Side-chain recognition of a Litoribacter DUF1569 protein by a minibinder

The target was a DUF1569 domain-containing protein from Litoribacter.

Target sequence: MDKQLFQKLKLLQADQKPSFGIMTPQHMVEHLILTLKLSQGKIQVPTIKPTPEALAIKHNIIVEKENIPRGIQAPGTNGTLLPLRYNSLEEAKAELLKAWQQFELYYFQHTDATNVHPFFGELNYSEWKSFHSKHFQHHFSQFDIDFKH

Starting minibinder sequence: MTEEEAYEEMMKKYKNRYSKLTLKILFRYFEVYVEKVKNGEITLEEAVEYYRYVAIALGVDDPDFIKFMKKLFEKVLK

The predicted pose of the binder on its target:
């Protein structure tokens, strides 16, 4: 289990407001869980050949470690968020830690597996781990929590 | 409703909220999931759920967008 993830989750408070975007802390944690499930092939994502633009962005984020751009969701949405799957932030935190452990176990058991990212195409373990690190960094920054990859 | 009409509806409503690249990729996945439902590979409910995960992975964690696209799934699949 990643020691940093455990410690950074302790800093996240249920009533905390994001510095950008509209997610609550629990919506953010649940968003990360869903992305981890995607990387383990738990969701049917058809293989679509990435565009040259998508491959360039993949290189910039995964290889060059550039920041993921902030969300482009326009201000002035009706403020609705996806329904929460868990009863509390603390339950969601526990599920995120479990999901990370399951991600590592999946690729330990399936060393050469790839799974489809809808934008970047087939990613292996190293590429998915790099993406998740940048993705965690991006979303924790919404709550002014520094997450190092 | 045709898939071309569905594309124009999505672009009309969301072109000022999300990049054109993101919306084009989201629509390609819409087309693929529509085909899978038509072929009996997945249900409409499964297609909408999988589409939600795709949208989240593309940075579109937006319930209004998902509800809108679900309506387009329903109209195209009728």
């Amino acid at each position: 289990m990643d020691k940093q993830l455990f410690q950074k989750l302790k800093l996240l408070q249920a009533d905390q407001k994001p510095s950008f975007g509209i997610m609550t802390p629990q919506h953010m944690v649940e968003h990360l869980i869903l992305t981890l499930k995607l990387s383990q092939g738990k969701i049917q994502v058809p293989t679509i050949k990435p565009t040259p633009e998508a491959l360039a962005i993949k290189h910039n984020i995964i290889v060059e470690k550039e920041n993921i751009p902030r969300g482009i969701q326009a201000p002035g949405t009706n403020g609705t968020l996806l329904p929460l799957r868990y009863n509390s932030l603390e339950e969601a935190k526990a599920e995120l830690l479990k999901a990370w452990q399951q991600f590592e176990l999946y690729y330990f058991q399936h060393t050469d597996a790839t799974n489809v990212h809808p934008f970047f195409g087939e990613l292996n373990y190293s590429e998915w781990k790099s993406f998740h690190s940048k993705h965690f960094q991006h979303h924790f920054s919404q709550f002014d929590i520094d997450f190092k990859h | 409703m045709t898939e071309e009409e569905a594309y124009e509806e999505m672009m009309k409503k969301y072109k000022n909220r999300y990049s054109k690249l993101t919306l084009k990729i989201l629509f390609r996945y819409f087309e693929v999931y529509v085909e899978k439902v038509k072929n009996g590979e997945i249900t409409l409910e499964e297609a909408v759920e999988y589409y939600r995960y795709v949208a989240i992975a593309l940075g579109v964690d937006d319930p209004d967008f998902i509800k809108f696209m679900k309506k387009l799934f329903e109209k195209v699949l009728k």

Every structure and binding outcome described here came from computational prediction, and none was measured.

Round 1 made the edit D61E in a loop of the binder. The starting design could not be placed reliably on the target, so D61 had no assignable partners. Predicted affinity was higher after the edit, and this design became the running best. E61 formed a hydrogen bond to target H31. Glutamate keeps the charge of aspartate and adds a methylene, so the extra reach probably brought the carboxylate within range of the histidine.

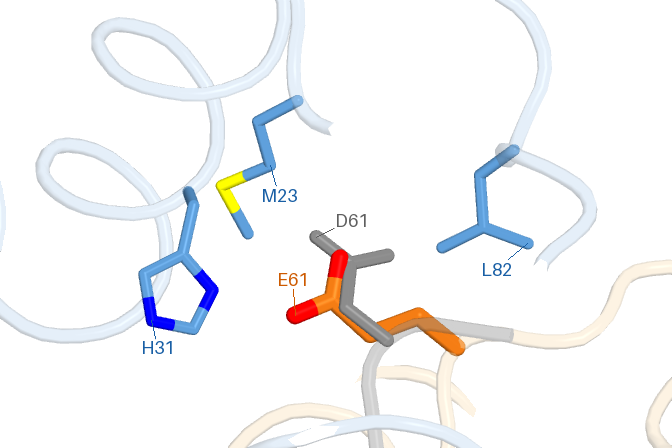
D61E beside target M23, H31 and L82, with the old side chain in gray, the new one in orange and the target residues in blue. Throughout, dashed lines are the polar contacts of just the one model drawn; a bond that most other predictions lack is treated as absent in the text.

Round 2 combined K36S/V54K/G59S. In the binder's third helix, V54 rested against target V45 and P118. K36 in the second helix only grazed target Q44 and P46, as loop residue G59 did target A74 and P75. Predicted affinity was far lower, and the edits were dropped. No dependable binding mode remained. A charged lysine on a nonpolar patch was the likeliest cause, although the three edits were not tested apart.

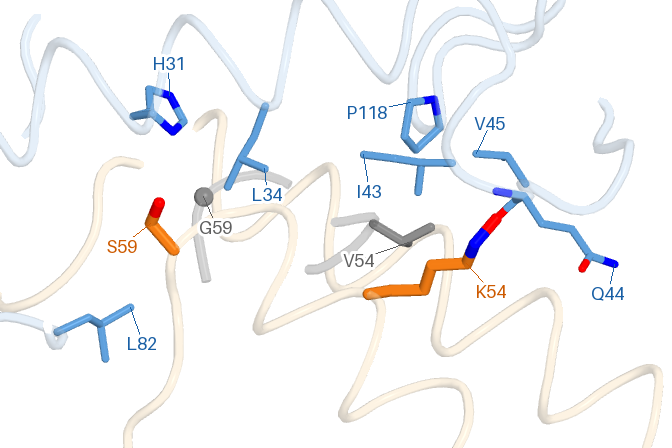
V54K and G59S, with target residues including I43, Q44, V45 and P118.

Round 3 altered the third helix with Y50L/R52E/Y53D. Binder Y50 lay against target I43 and Q44, and R52 sat near the like charge of target R85. Y53 contacted target L34 and I43 and hydrogen-bonded to R85. Predicted affinity was about the same, so the running best stood. L50 had no lasting partner, E52 brushed target L82, and D53 kept only the contact with I43. The hydrogen bond from binder Y33 to the target Q44 backbone disappeared, as did the salt bridge from binder E49 to R85. Relief of charge repulsion may have offset these losses, or the lost contacts may have been worth little.

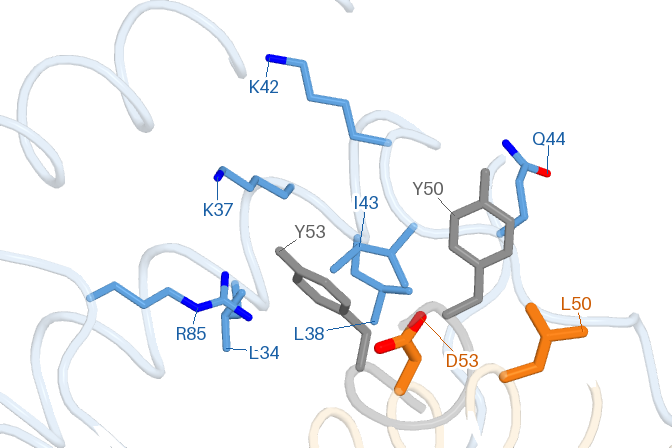
Y53D and Y50L, with target residues including L34, I43, Q44 and R85.

Round 4 tried L21Q/R52W/L58D. L21 in the binder's second helix touched target T51, R52 still lay near target R85, and L58 in the third helix sat against target P118 and F119. The combination was expected to hurt binding and was set aside. The model no longer settled on a placement. Putting a carboxylate against proline and phenylalanine rings was plausibly costly, but either of the other edits could have contributed.

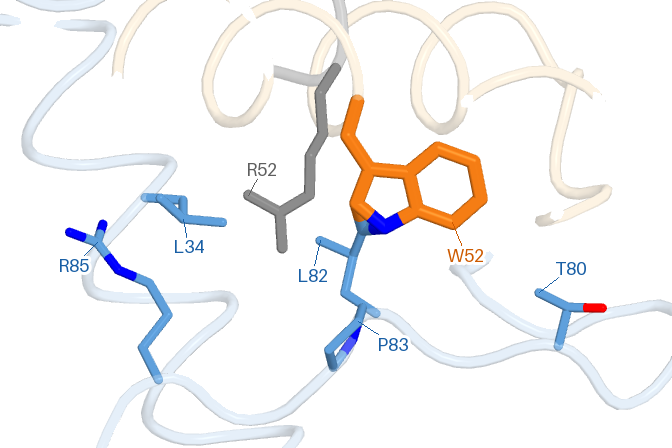
R52W near target L34, T80, L82, P83 and R85.

Round 5 made the single edit V54M, at the binder valine that met target V45 and P118. Predicted affinity was lower, and valine stayed. The complex became too uncertain to assign contacts to M54. Since methionine is also nonpolar, the result suggested that shape mattered here, with a long, flexible chain fitting less well than a compact, branched one.

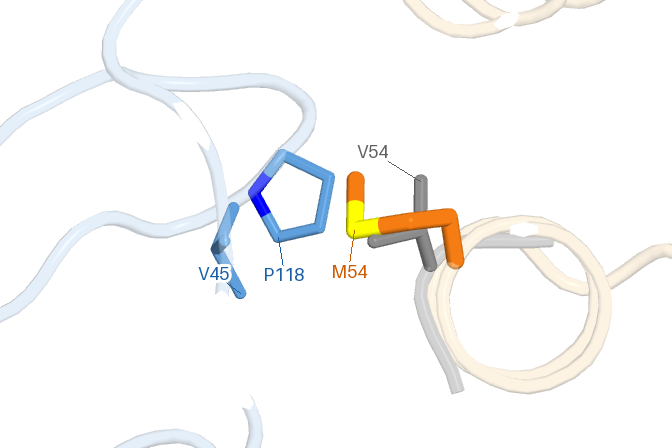
V54M beside target V45 and P118.

In round 6, E49D shortened the third-helix glutamate that formed a salt bridge with target R85. The edit was expected neither to help nor to hurt, and it was not kept. D49 made no persistent contact with the target. The bridge therefore seemed to contribute little, as is common for ion pairs that compete with water.

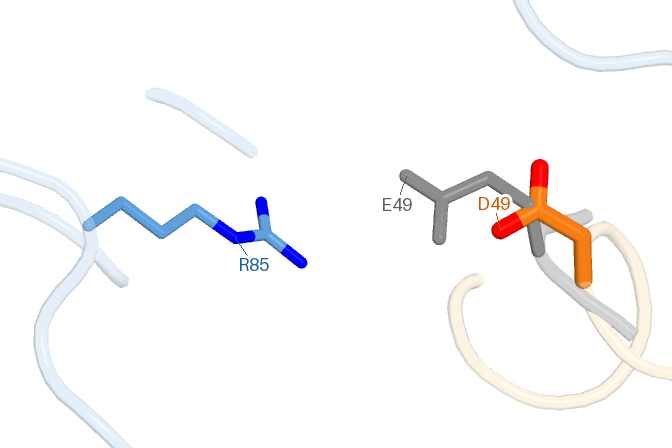
E49D and target R85.

Round 7 introduced Y50Q, replacing the binder ring that lay against target I43 and Q44. Predicted affinity was higher, and Y50Q joined D61E in the running best. Q50 itself had no stable partner. Binder R17 gained a contact with target A74, while three interactions were lost: binder Y29 with target V45, the Y33 hydrogen bond to target Q44, and the E49 salt bridge to target R85. These contacts did not readily explain the gain.

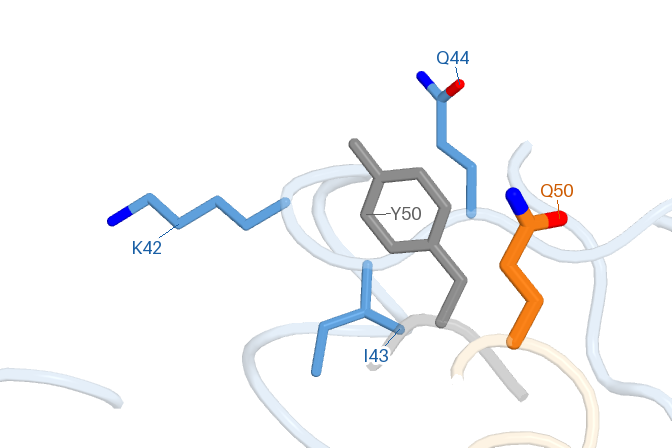
Y50Q near target K42, I43 and Q44.

Round 8 tested Y53K, at a binder tyrosine that now leaned on target I43. The edit was expected to hurt and was discarded. K53 scarcely reached I43, and the binder shifted. Its R17 moved from target A74 to N78, R28 met target T51, and E61 met target L82, while L21 left target T51 and V32 left target P46. Loss of the ring alone was an incomplete explanation, because aspartate had been tolerated here among the edits of round 3. A positive charge in the neighborhood of target R85 may have been the added burden.

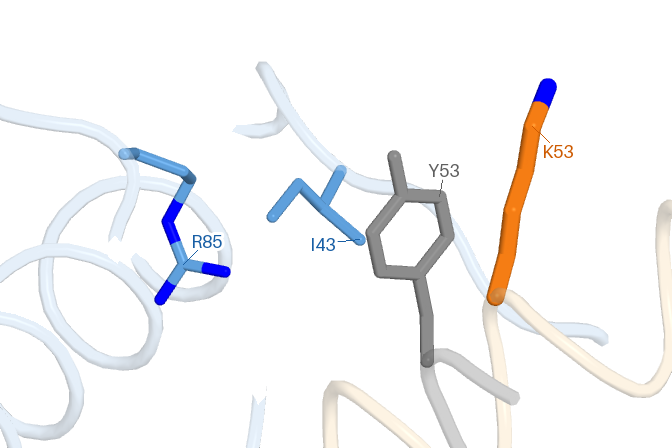
Y53K with target I43 and R85.

Round 9 made N16A in the binder's first helix, where the asparagine only skimmed target A74 and P75. Predicted affinity was essentially unchanged, and the running best kept N16. A16 had no regular contact with the target, though binder E61 now also packed against target H31. The asparagine side chain appeared to be peripheral to recognition.

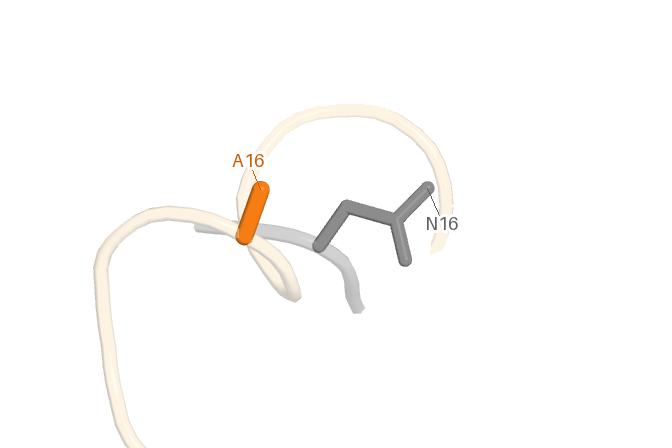
N16A, with no target residue near enough to be drawn.

Round 10 placed V54N at the binder's contact with target V45 and P118. Predicted affinity was far lower, so the edit was rejected. No reliable arrangement of the two proteins emerged. Asparagine is close to valine in size, but its amide needs hydrogen-bond partners that these target side chains cannot supply. Together with the lysine and methionine variants, this pointed to a site that favored a residue both compact and nonpolar.

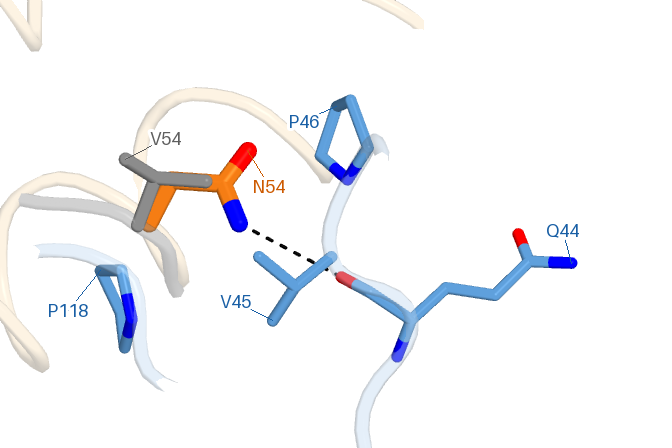
V54N among target Q44, V45, P46 and P118.

Round 11 spread R17L/V32D/L58I over the binder's first three helices. R17 touched target A74, V32 sat on target P46, and L58 lay against target P118 and F119. This set was expected to hurt greatly and was not carried forward. The binder's position became uncertain. Aspartate facing a proline ring was a reasonable suspect, but the loss of the arginine or the altered branching at position 58 could also have mattered.

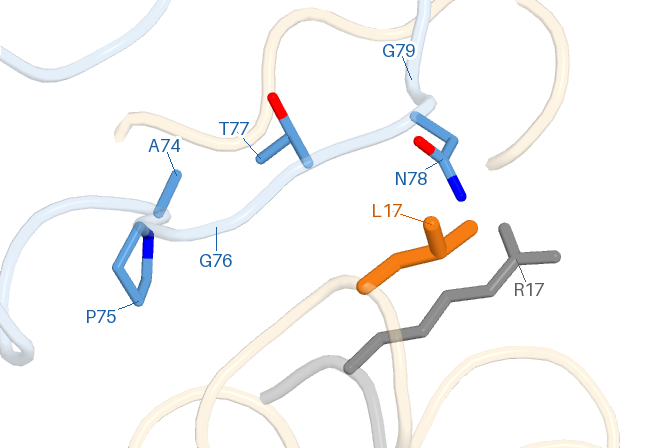
R17L beside the target stretch from A74 to G79.

In round 12, Y33W enlarged a second-helix aromatic residue that rested on target P46. Predicted affinity was lower with tryptophan, and tyrosine was retained. W33 still met P46, and binder Y29 regained its contact with target V45. The contacts thus gave no clear reason for the decline, although the bulkier ring may have fitted less comfortably.

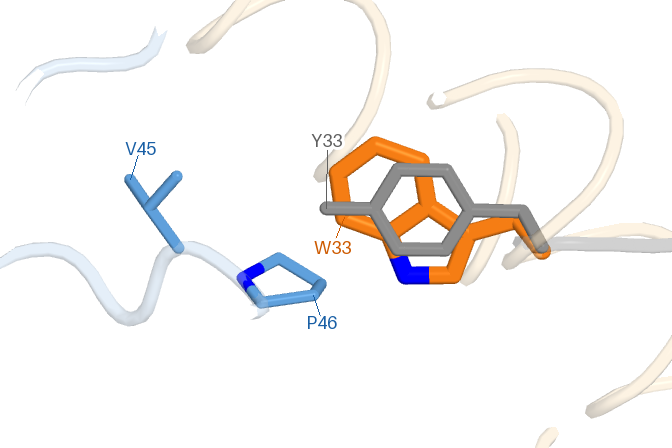
Y33W with target V45 and P46.

Round 13 made Y29H in the same helix. The tyrosine lay against target P46, I48 and P118 and hydrogen-bonded to the backbone of P46. The edit was expected to hurt, leaving the running best as it was. H29 kept those packing partners but lacked the hydrogen bond, and binder I56 lost touch with target L34. The shorter histidine probably could not cover the nonpolar surface and reach the backbone at once.

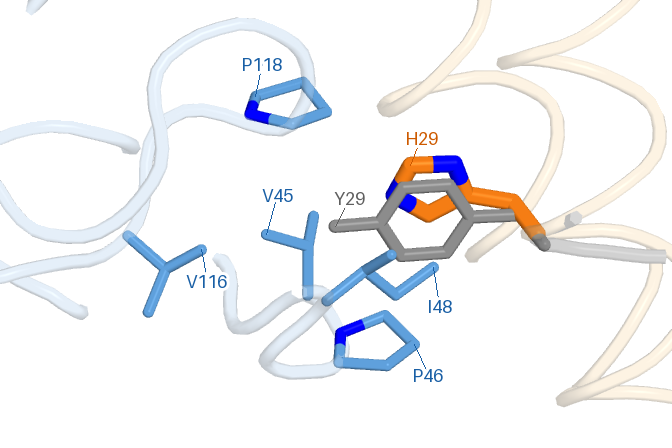
Y29H among target V45, P46, I48, V116 and P118.

Round 14 introduced A57K, at a third-helix alanine whose methyl group sat against target P118. Predicted affinity was much lower, and alanine stayed. The prediction yielded no trustworthy complex. The helix probably approached the target too closely here to accommodate a long, charged side chain.

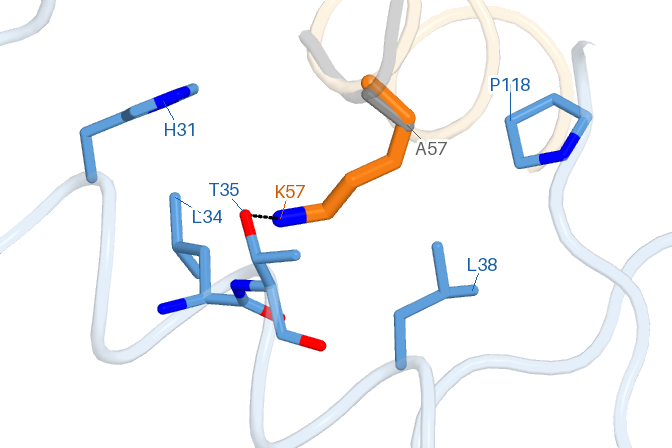
A57K with target H31, L34, T35, L38 and P118.

Round 15 made D62S in the binder loop next to E61, where the aspartate had only glancing contact with target T77 and T80. This edit was expected to help, and it entered the running best. S62 merely brushed T80, but neighboring E61 gained packing against target H31 and L82, while binder R17 let go of target A74. The benefit may have been indirect, with the removal of an adjacent negative charge letting E61 settle more closely.

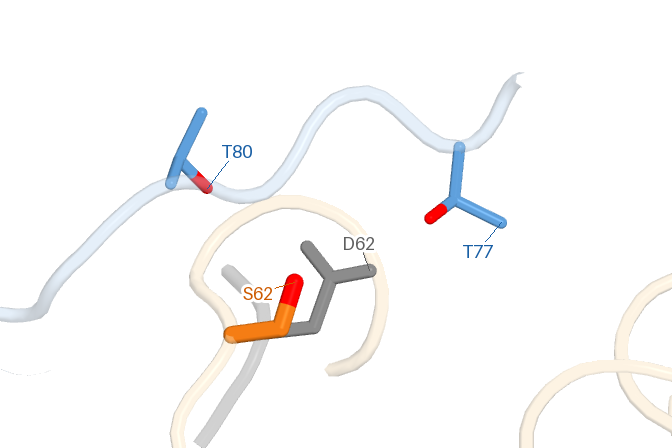
D62S near target T77 and T80.

In round 16, V32A trimmed the second-helix valine that sat on target P46. Predicted affinity was lower, and the edit was dropped. A32 still touched P46. Binder Y29 even gained a contact with target V45 and a hydrogen bond to the target P118 backbone, and binder Y33 again bonded to the target Q44 backbone. Those additions apparently did not repay the loss of nonpolar bulk over the proline, a reading also consistent with the set that contained V32D.

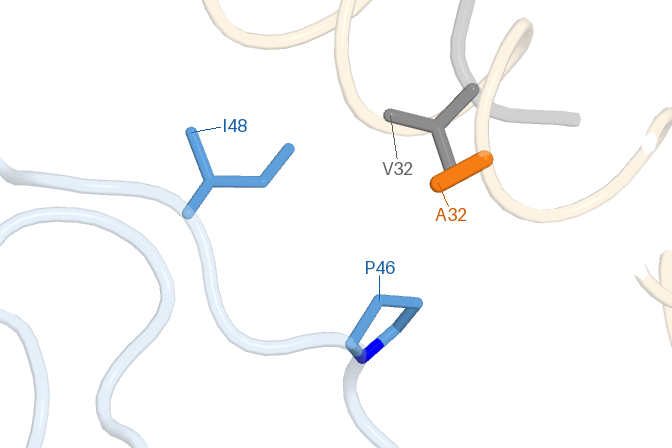
V32A beside target P46 and I48.

Round 17 combined N16E/S19P/P63L. Neither N16 in the binder's first helix nor S19 in the following loop had a lasting target contact, whereas P63 in the fourth helix lay against target T80, L81 and L82. Predicted affinity was far higher, and all three edits entered the running best. E16 and P19 still had no steady partners. L63 packed against target T80 and L82 and made a main-chain hydrogen bond with the backbone of T80. Binder E61 exchanged its contact with target L82 for one with M23, and binder R28 lost a hydrogen bond to the target K49 backbone.

Unlike proline, leucine has a backbone NH and allows more backbone freedom, either of which could have enabled the new bond. Proline at position 19 might also have stiffened its loop, however, and the gain could not be assigned to any single edit.

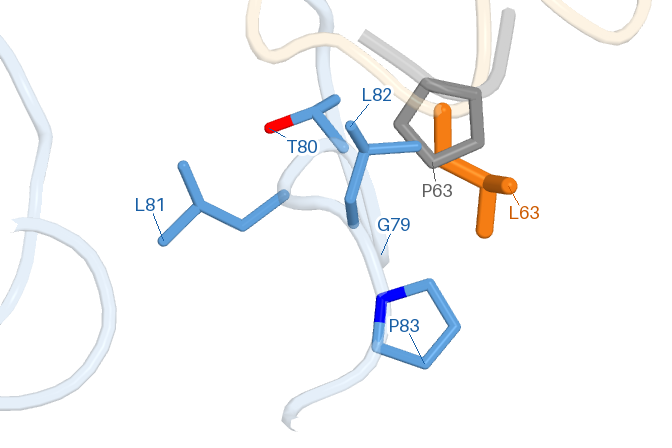
P63L with target G79, T80, L81, L82 and P83.

The best design overall was that of round 17, carrying N16E/S19P/Y50Q/D61E/D62S/P63L. Its predicted affinity was far higher than that of the starting design, and its interface was modelled with confidence.

Final sequence: MTEEEAYEEMMKKYKERYPKLTLKILFRYFEVYVEKVKNGEITLEEAVEQYRYVAIALGVESLDFIKFMKKLFEKVLK

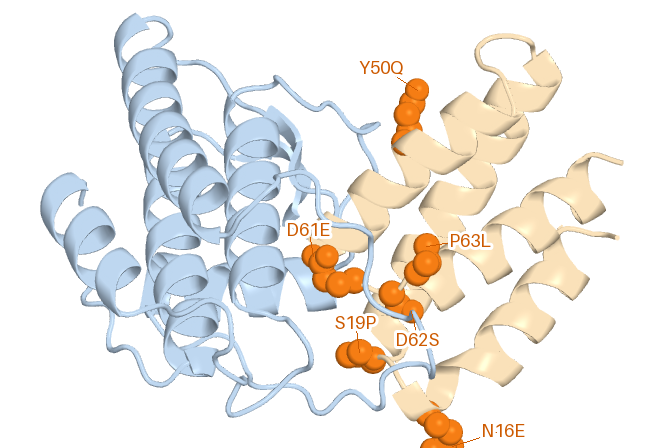
The whole final complex, with the target in pale blue, the binder in pale orange and the side chains that differ from the start as orange spheres.

Taken together, the predictions favored a closely fitted nonpolar face over target V45, P46, I48, P118 and F119. On the binder's third helix, this meant a compact valine at position 54 and a small alanine at 57. On the second, it meant valine at 32, tyrosine rather than tryptophan at 33, and a tyrosine at 29 able to bond to the target backbone. Binder L21, I25 and L58 covered target F119, and Y53 and I56 extended the face to target L34, although of these only Y53 was edited alone.

Beside that face, the predictions favored a glutamate at binder position 61 to reach target H31, with serine rather than aspartate at 62. They also favored a leucine at 63 that paired with the backbone of target T80, at least in company with E16 and P19. Glutamine was preferred to tyrosine at binder position 50, and the salt bridge to target R85 appeared dispensable. The changes to avoid, by these predictions, were lysine at binder positions 53 or 57, a polar or longer side chain at 54, and shorter side chains at 29 or 32.